Editing a nanobody against a MurT C-terminal domain protein

The target is the Lipid II isoglutaminyl synthase (glutamine-hydrolyzing) subunit MurT C-terminal domain-containing protein from Kibdelosporangium phytohabitans.

Target sequence: MGCPPDPAADRIGTIAHVAGRYAIHQYGERSARLIPAKNPASWTEAIELARAEREPVVLAVNSRQADGNDMSWLWDVEFERLAGGNVTVTGERATPLAVRLRYANVRFRAEPDPVLAITNSGPGRPNVLADYTAFQSIRARGRNGAQ

Starting nanobody, numbered sequentially along the chain: EVQLVESGGGLVQAGDSLRLSCTASGRTSIFYDMAWFRQAPGKEREFVSVIDTLLGGTDYADSVRGRFSISADSAKNTVYLQMNSLKPEDTAVYYCAVPTWVYYNLREHLRDPEHWGQGTQVTVSS

Modelled complex:
């Protein structure tokens, strides 16, 4: 049984198009592509984009609202696709994410400061997959630029 | 940056118990895996015990299994090593360590600990 050809082939072409829509930001001497995601489907799509590029991945979750802040959506995201990758977990809600990744058999490093997570991610240009709150915070700390 | 501080070491007699603690400080993050190592005079540092502070899993070196017990208080970023039925062979400097990578296999994380404490001396006399 093979992988369904439509999703895999279509995603390679879609990834190149979608990647061009996300701005690259500067953090010191490092560049990072910031990819906001707002629901499990968009998180899974962002993971596929990051996986296809074979670059470092920074996962950032900041949703800190105590009342009604439900982290169960993490279990609807296919984090397993990041297995074997260069993954760093950051953000104020990094602990629920760490639990999810442990069950997904995805190794990771934890770095509480998202800018350090970017600058210390190793060779390459990291893709930063972030919820809305984390995206806004991380973007505010960088410079917008394609360099 | 990250500082690990061990305490609770001392001089005891064979058969006694001792409780070590290790507190992590100097960062705003939570540590997910924490381990104890020890180094006896003239020997290489060896693994003693590890705990997964997220899910509570533990592992031990064969030489201490059944006598030592590791536990954690995640709210205080503190890990404990309860050492019972101590033997002269347990004499060593005990170090707390935090690994570089968090893995699903608890022992794999211990190949390259990123941060070490200064150590606390445990001496067990006969």

Every structure and binding outcome here is a computational prediction, not a measurement.

What happens when the binder takes Thr28→Gly and Asp33→Gln in CDR1? Prediction: it scores far above the starting design, and both edits carry forward. Position 28 grazes target Pro112 either way, while Gln33 gives up the aspartate's salt bridge to target Arg102. Binder Tyr103 loses hydrogen bonds to target Arg102 and Arg107 and settles against Val106. These contacts do not explain the gain.

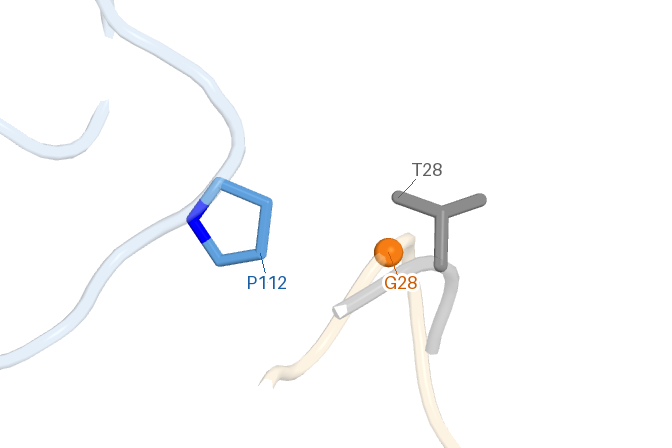
Thr28→Gly beside target Pro112, with the old side chain gray, the new one orange and target residues blue. The close-ups each come from a single predicted structure, whose polar contacts are dashed; some don't hold up in repeat predictions, and the text doesn't count them.

How does the binder fare with Leu54→Ser in CDR2, plus Thr100→Asn and Tyr103→Phe in CDR3? Prediction: it ranks far worse than the best design so far, which stands. Leu54 had rested on target Ala98, Thr100 on Arg109, and binder Tyr103 on Val106 and Arg107. The variant has no reliable modelled placement, so the loss cannot be traced to one edit.

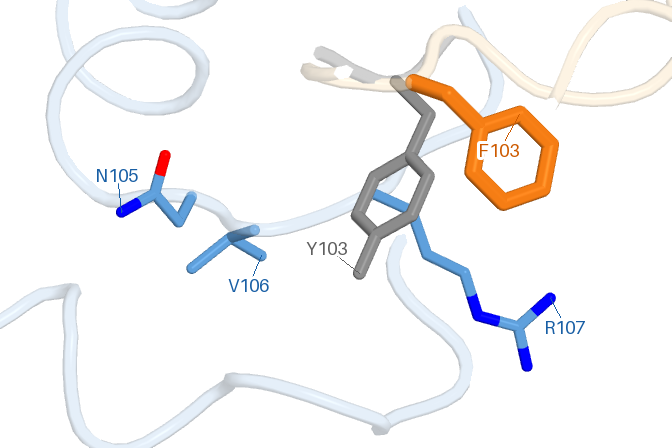
Binder Tyr103→Phe with target Asn105, Val106 and Arg107.

What about the binder edits Gly28→Asn and Leu54→His? Prediction: affinity falls sharply, and neither is kept. Asn28 lies more closely against target Pro112, but His54 loses the leucine's contact with Ala98 and only brushes Thr95 and Arg102. A polar ring may suit this nonpolar spot on the target helix poorly, though the edits are not separated.

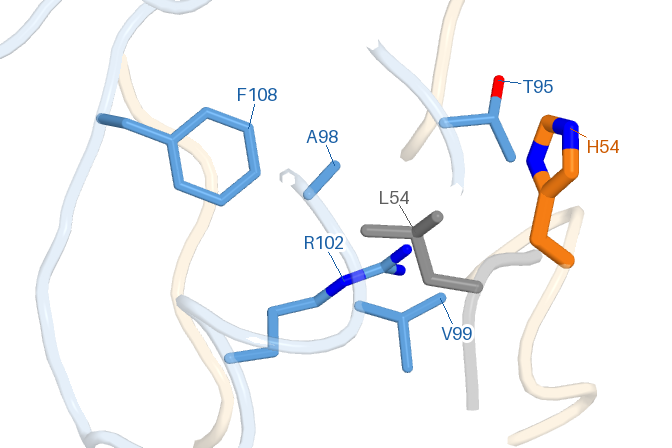
Leu54→His with target Thr95, Ala98, Val99 and Arg102.

What do Gly28→Leu and Trp101→His do to the binder? Prediction: it binds worse, so both are dropped. Leu28 packs against target Pro112, and binder Arg27 gains a salt bridge to Glu111. His101 still lies along target Arg107, Phe108 and Arg109 but no longer reaches Asn86. The broader tryptophan ring may cover these strands better.

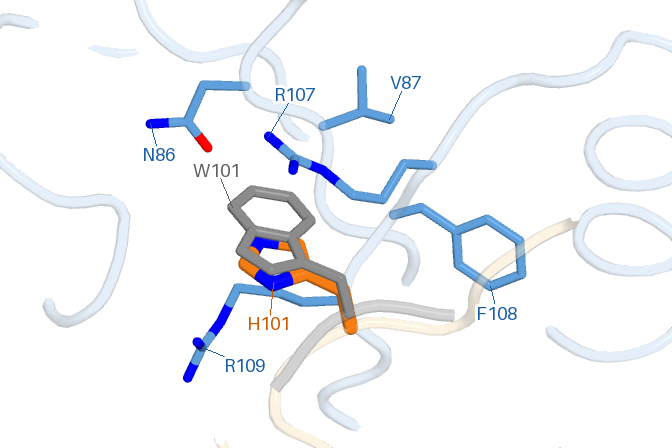
Trp101→His with target Asn86, Arg107, Phe108 and Arg109.

How does the binder respond to Asp52→Asn alone, in CDR2? Prediction: it scores far below the best design so far, and Asp52 stays. The aspartate formed a salt bridge with target Arg102, and the variant cannot be placed with confidence. Asparagine is nearly the same size but neutral, which suggests that the charge is what matters.

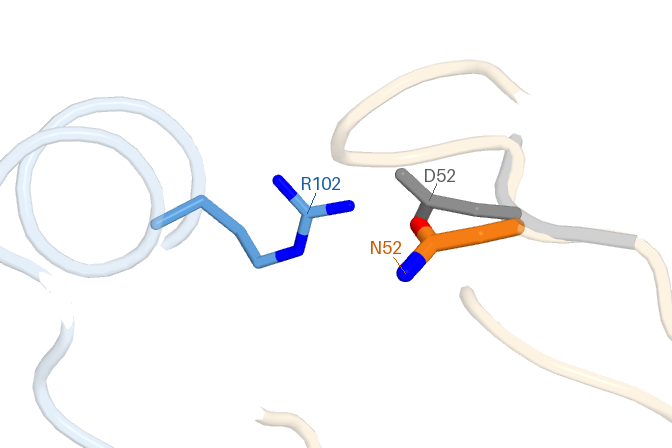
Asp52→Asn near target Arg102, with the variant laid onto the earlier design's pose.

Where do Tyr32→Ala in CDR1 and His109→Phe in CDR3 leave the binder? Prediction: it ranks far worse, and the edits are discarded. Tyr32 had hydrogen-bonded to target Thr95 and packed against Thr95, Ala98, Phe108 and Ala110, bridging helix and strand. Ala32 makes no lasting contact. Binder position 109 has none before or after, so the missing ring is the likelier cause.

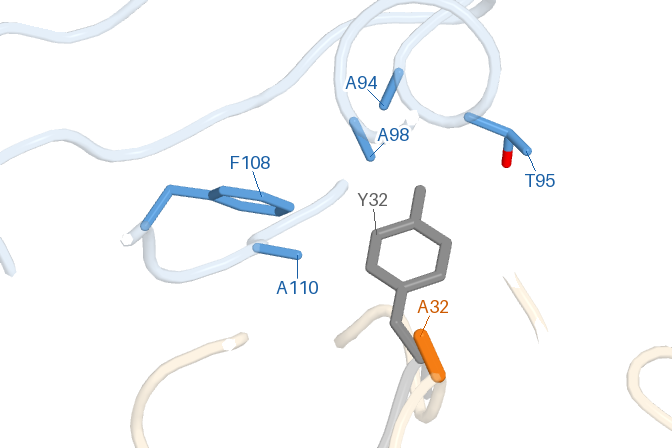
Tyr32→Ala with target Thr95, Ala98, Phe108 and Ala110.

What follows from Gly28→Pro, Ile30→Leu and Tyr32→Phe, all in the binder's CDR1? Prediction: affinity is about unchanged, and the best design so far stands. Pro28 grazes target Pro112, and Leu30 adds Ala110 to its contact with Pro112. Phe32 keeps the tyrosine's packing without its hydrogen bond. The ring may matter more than the hydroxyl, although the edits could offset one another.

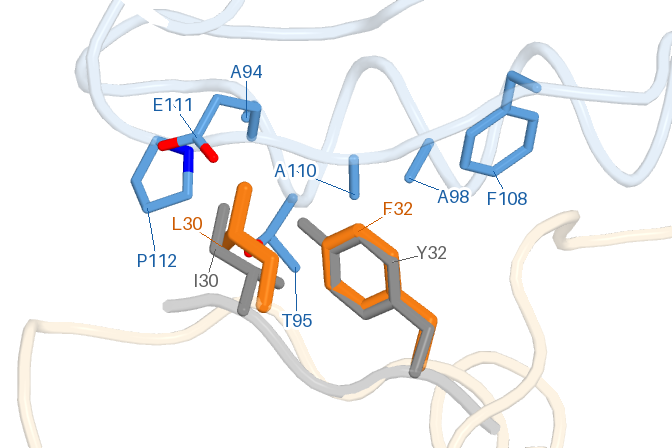
Tyr32→Phe and Ile30→Leu with target Thr95, Ala98, Phe108, Ala110 and Pro112.

How do Arg27→Phe, Tyr32→Trp and Val102→Leu affect the binder? Prediction: it binds far worse, and none is retained. Phe27 rests on target Leu116, giving up a salt bridge to Asp113 but also removing a like charge near Arg141. Trp32 keeps the packing and adds target Ala94, but loses the Thr95 hydrogen bond. Binder Leu102 preserves the backbone hydrogen bond and packing with target Phe108. No single culprit emerges.

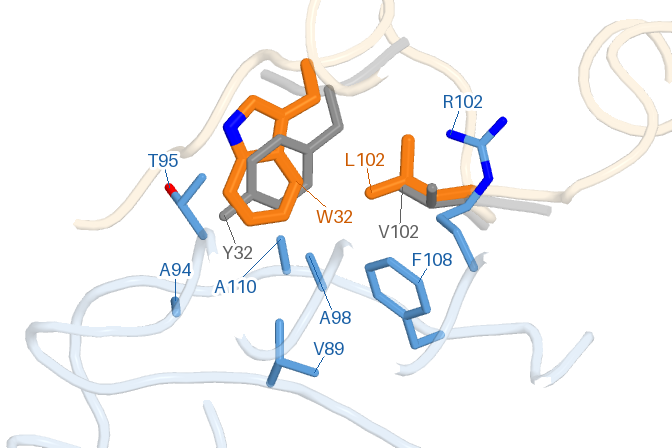
Tyr32→Trp and Val102→Leu with target Ala94, Thr95, Ala98 and Phe108.

What does the lone edit Tyr104→Phe do in the binder's CDR3? Prediction: the design ranks about the same, and the edit is not adopted. Either ring lies against target Asn105, so the hydroxyl appears to add little.

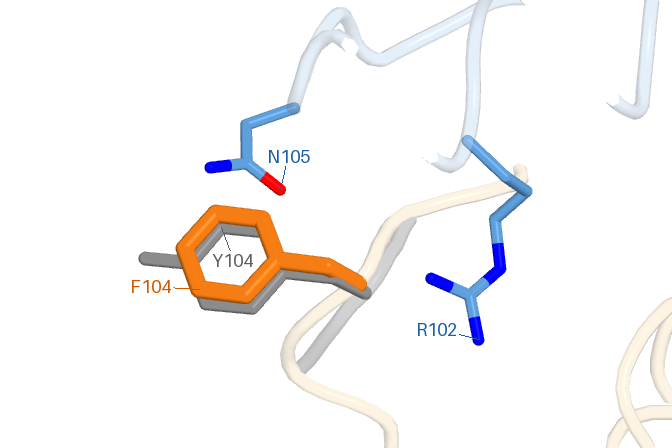
Tyr104→Phe with target Arg102 and Asn105.

What if the binder takes Arg27→Gln, Val102→Pro and Tyr103→Phe? Prediction: affinity falls steeply, and all are set aside. Gln27 trades the salt bridge with target Asp113 for contact with Leu116. Proline has no backbone NH, and binder position 102 loses its hydrogen bond to target Phe108. Binder Phe103 leaves target Val106 and Arg107, while Thr100 and Trp101 lose Arg109. CDR3 seems to peel away from the target strand.

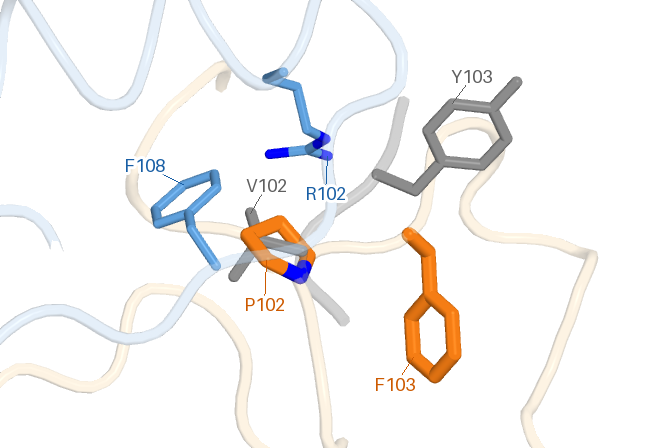
Binder Tyr103→Phe and Val102→Pro near target Arg102 and Phe108, with the old binder laid onto the new pose.

How does Leu55→Asp play out in the binder's CDR2? Prediction: the variant scores below the best design so far, so Leu55 remains. The leucine packed against Arg102 and Tyr103 of the target helix, and the aspartate replaces this with a salt bridge to Arg102. With binder Asp52 already pairing with that arginine, nonpolar cover is probably worth more than another charge.

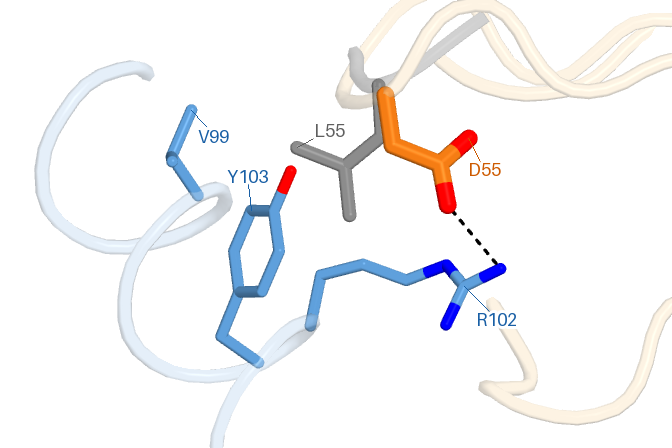
Leu55→Asp with target Val99, Arg102 and Tyr103.

And the binder edits Asp52→Leu and Leu55→Tyr together? Prediction: the design ranks far worse and is not pursued. No dependable binding position is found. Leucine cannot replace the salt bridge from Asp52 to target Arg102, so the result fits the earlier Asp52→Asn step and says little about Tyr55.

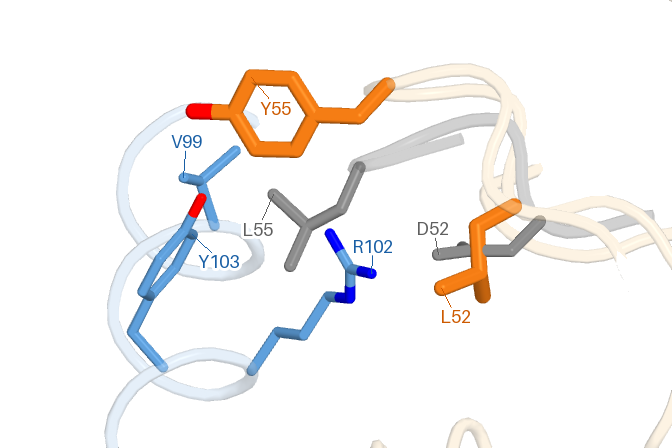
Leu55→Tyr and Asp52→Leu with target Val99, Arg102 and Tyr103.

What does Ile30→Leu do by itself in the binder? Prediction: affinity rises, making this the best design so far. Ile30 packed only on target Pro112, whereas Leu30 also reaches Ala94, Ala110 and Glu111. Binder Val102 gains contact with target Arg102 as well. Leucine branches farther from the backbone, which may help it fill this patch. Its companion edits may have masked that benefit earlier.

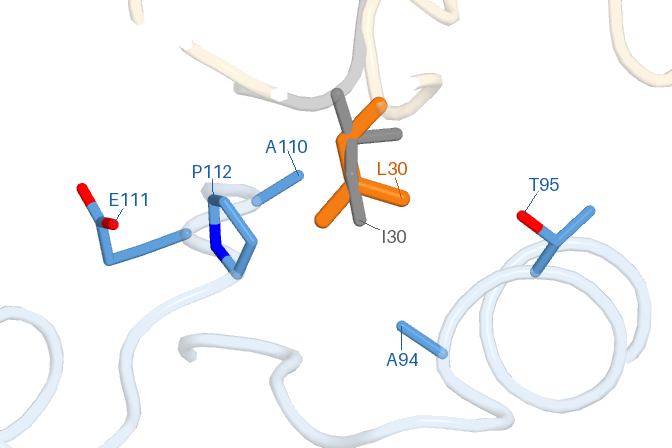
Ile30→Leu with target Ala94, Ala110, Glu111 and Pro112.

How does this binder take Arg27→Ile and Leu106→Phe? Prediction: it binds worse, and both edits are dropped. Position 27, which in this design only skimmed target Ala110 and Pro112, still skims Pro112, and binder Phe106 just reaches Arg102. Elsewhere, binder Trp101 loses target Asn86 and Val102 loses Arg102, so the cost may be indirect.

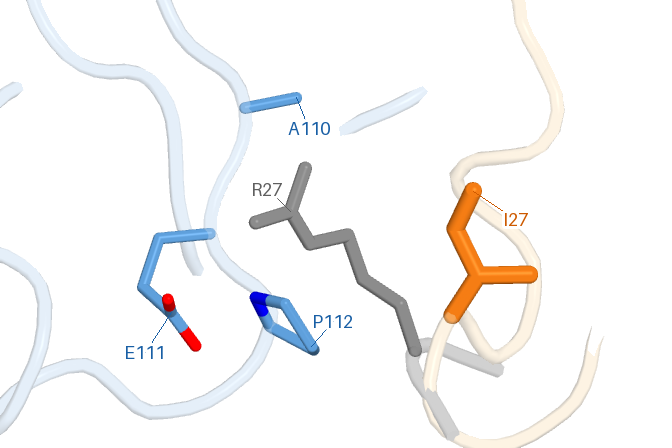
Arg27→Ile with target Ala110, Glu111 and Pro112.

What comes of Ser29→Asn, Tyr32→Trp and Val102→Pro in the binder? Prediction: it scores far below the best design so far, which is unchanged. The complex cannot be modelled confidently. Ser29 had no stable contact, but Tyr32 hydrogen-bonded to target Thr95, and Val102 paired with the backbone of Phe108. Disturbing both anchors plausibly explains the loss.

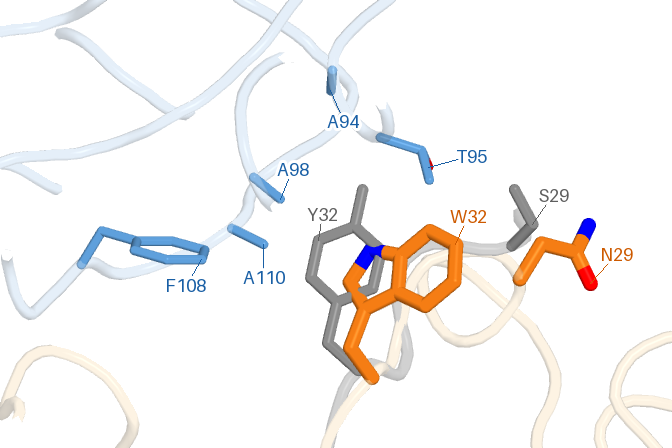
Tyr32→Trp and Ser29→Asn near target Thr95, Ala98 and Phe108, with the variant laid onto the earlier design's pose.

What is the effect of the binder edits Ser29→Asn, Leu54→Ile and Leu106→Arg? Prediction: the design ranks worse, and none carries forward. Asn29 brushes target Thr95, and binder Arg106 finds no regular partner. Ile54 extends its packing from target Ala98 to Val99 and Arg102, while binder Val102 loses that arginine. The contacts give no clear reason for the decline.

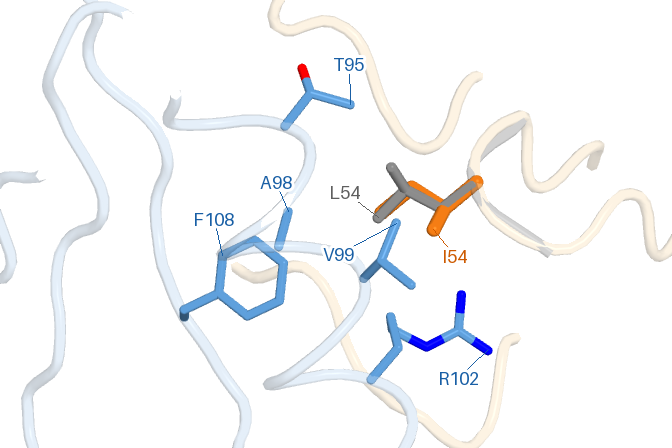
Leu54→Ile with target Ala98, Val99 and Arg102.

What happens with only Val102→Ser in the binder? Prediction: affinity falls a long way, so the valine stays. Serine keeps the backbone hydrogen bond and packing with target Phe108 but loses Arg102. A new salt bridge from binder Glu114 to target Arg109 does not compensate. Valine is nonpolar and favors an extended backbone, a combination that may suit this strand better than serine, leucine or proline.

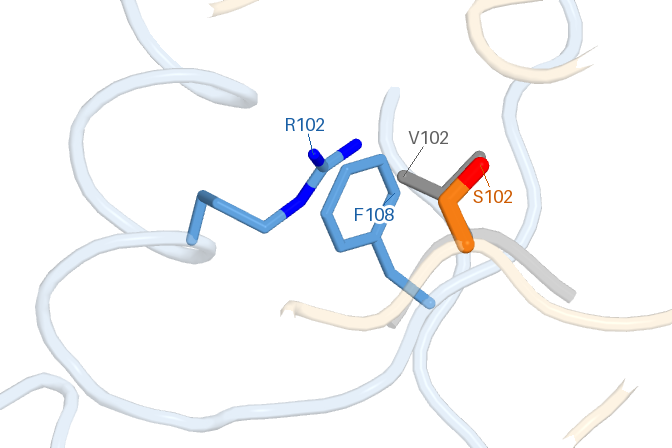
Binder Val102→Ser with target Arg102 and Phe108.

How does the binder fare with Gly57→Gln in CDR2, plus Tyr103→Asp and Tyr104→Gly in CDR3? Prediction: it ranks better, and all three edits are kept. Gln57 hydrogen-bonds to target Arg102 where glycine had no steady contact, and binder Leu54 now packs on that arginine too. Asp103 leaves target Val106 but stays against Arg107, whose charge may suit it, though no salt bridge appears. Gly104 gives up target Asn105 and grazes Arg102. No edit can be credited alone.

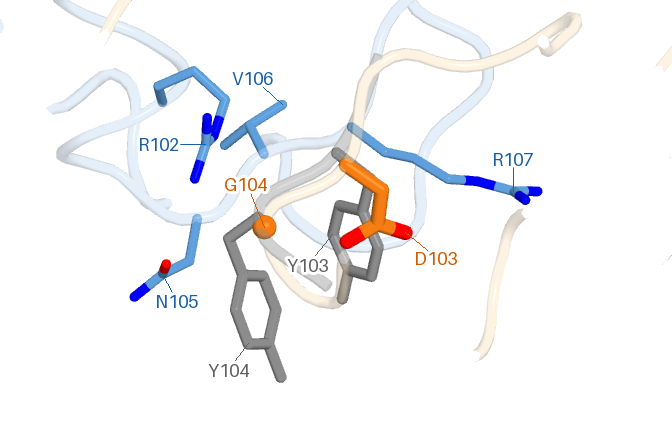
Binder Tyr103→Asp and Tyr104→Gly with target Arg102, Asn105, Val106 and Arg107.

This design is the best overall. It carries Thr28→Gly, Ile30→Leu, Asp33→Gln, Gly57→Gln, Tyr103→Asp and Tyr104→Gly, has a confidently modelled interface, and is predicted to bind far better than the start.

Final sequence: EVQLVESGGGLVQAGDSLRLSCTASGRGSLFYQMAWFRQAPGKEREFVSVIDTLLGQTDYADSVRGRFSISADSAKNTVYLQMNSLKPEDTAVYYCAVPTWVDGNLREHLRDPEHWGQGTQVTVSS

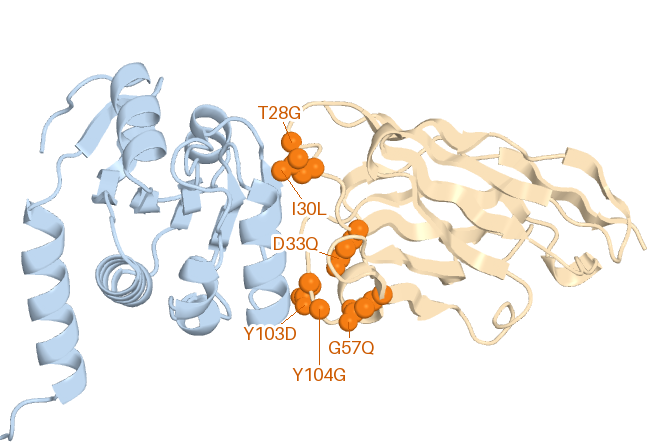
The final complex, with the target pale blue, the binder pale orange and side chains that differ from the start as orange spheres.

The predictions favor a binder that grips both the target helix around Arg102 and the strand around Phe108. For target Arg102, they favor a negative charge at binder position 52 and nonpolar leucines at 54 and 55, with Gln57 a possible extra hydrogen-bond partner. Between helix and strand, they favor a tyrosine-sized ring at binder position 32, with Leu30 covering target Ala110 and Pro112. Along the strand, they favor binder Val102 pairing with the Phe108 backbone, flanked by Thr100 and the broad ring of Trp101. Binder positions 103 and 104 need not be aromatic.

The clearest things to avoid in the binder are neutralizing Asp52, replacing Val102 with serine, and trading Leu55 for an acid. Alanine or tryptophan at 32 and proline at 102 also look unfavorable, though they appear only alongside other edits. An added salt bridge does not by itself promise better predicted binding.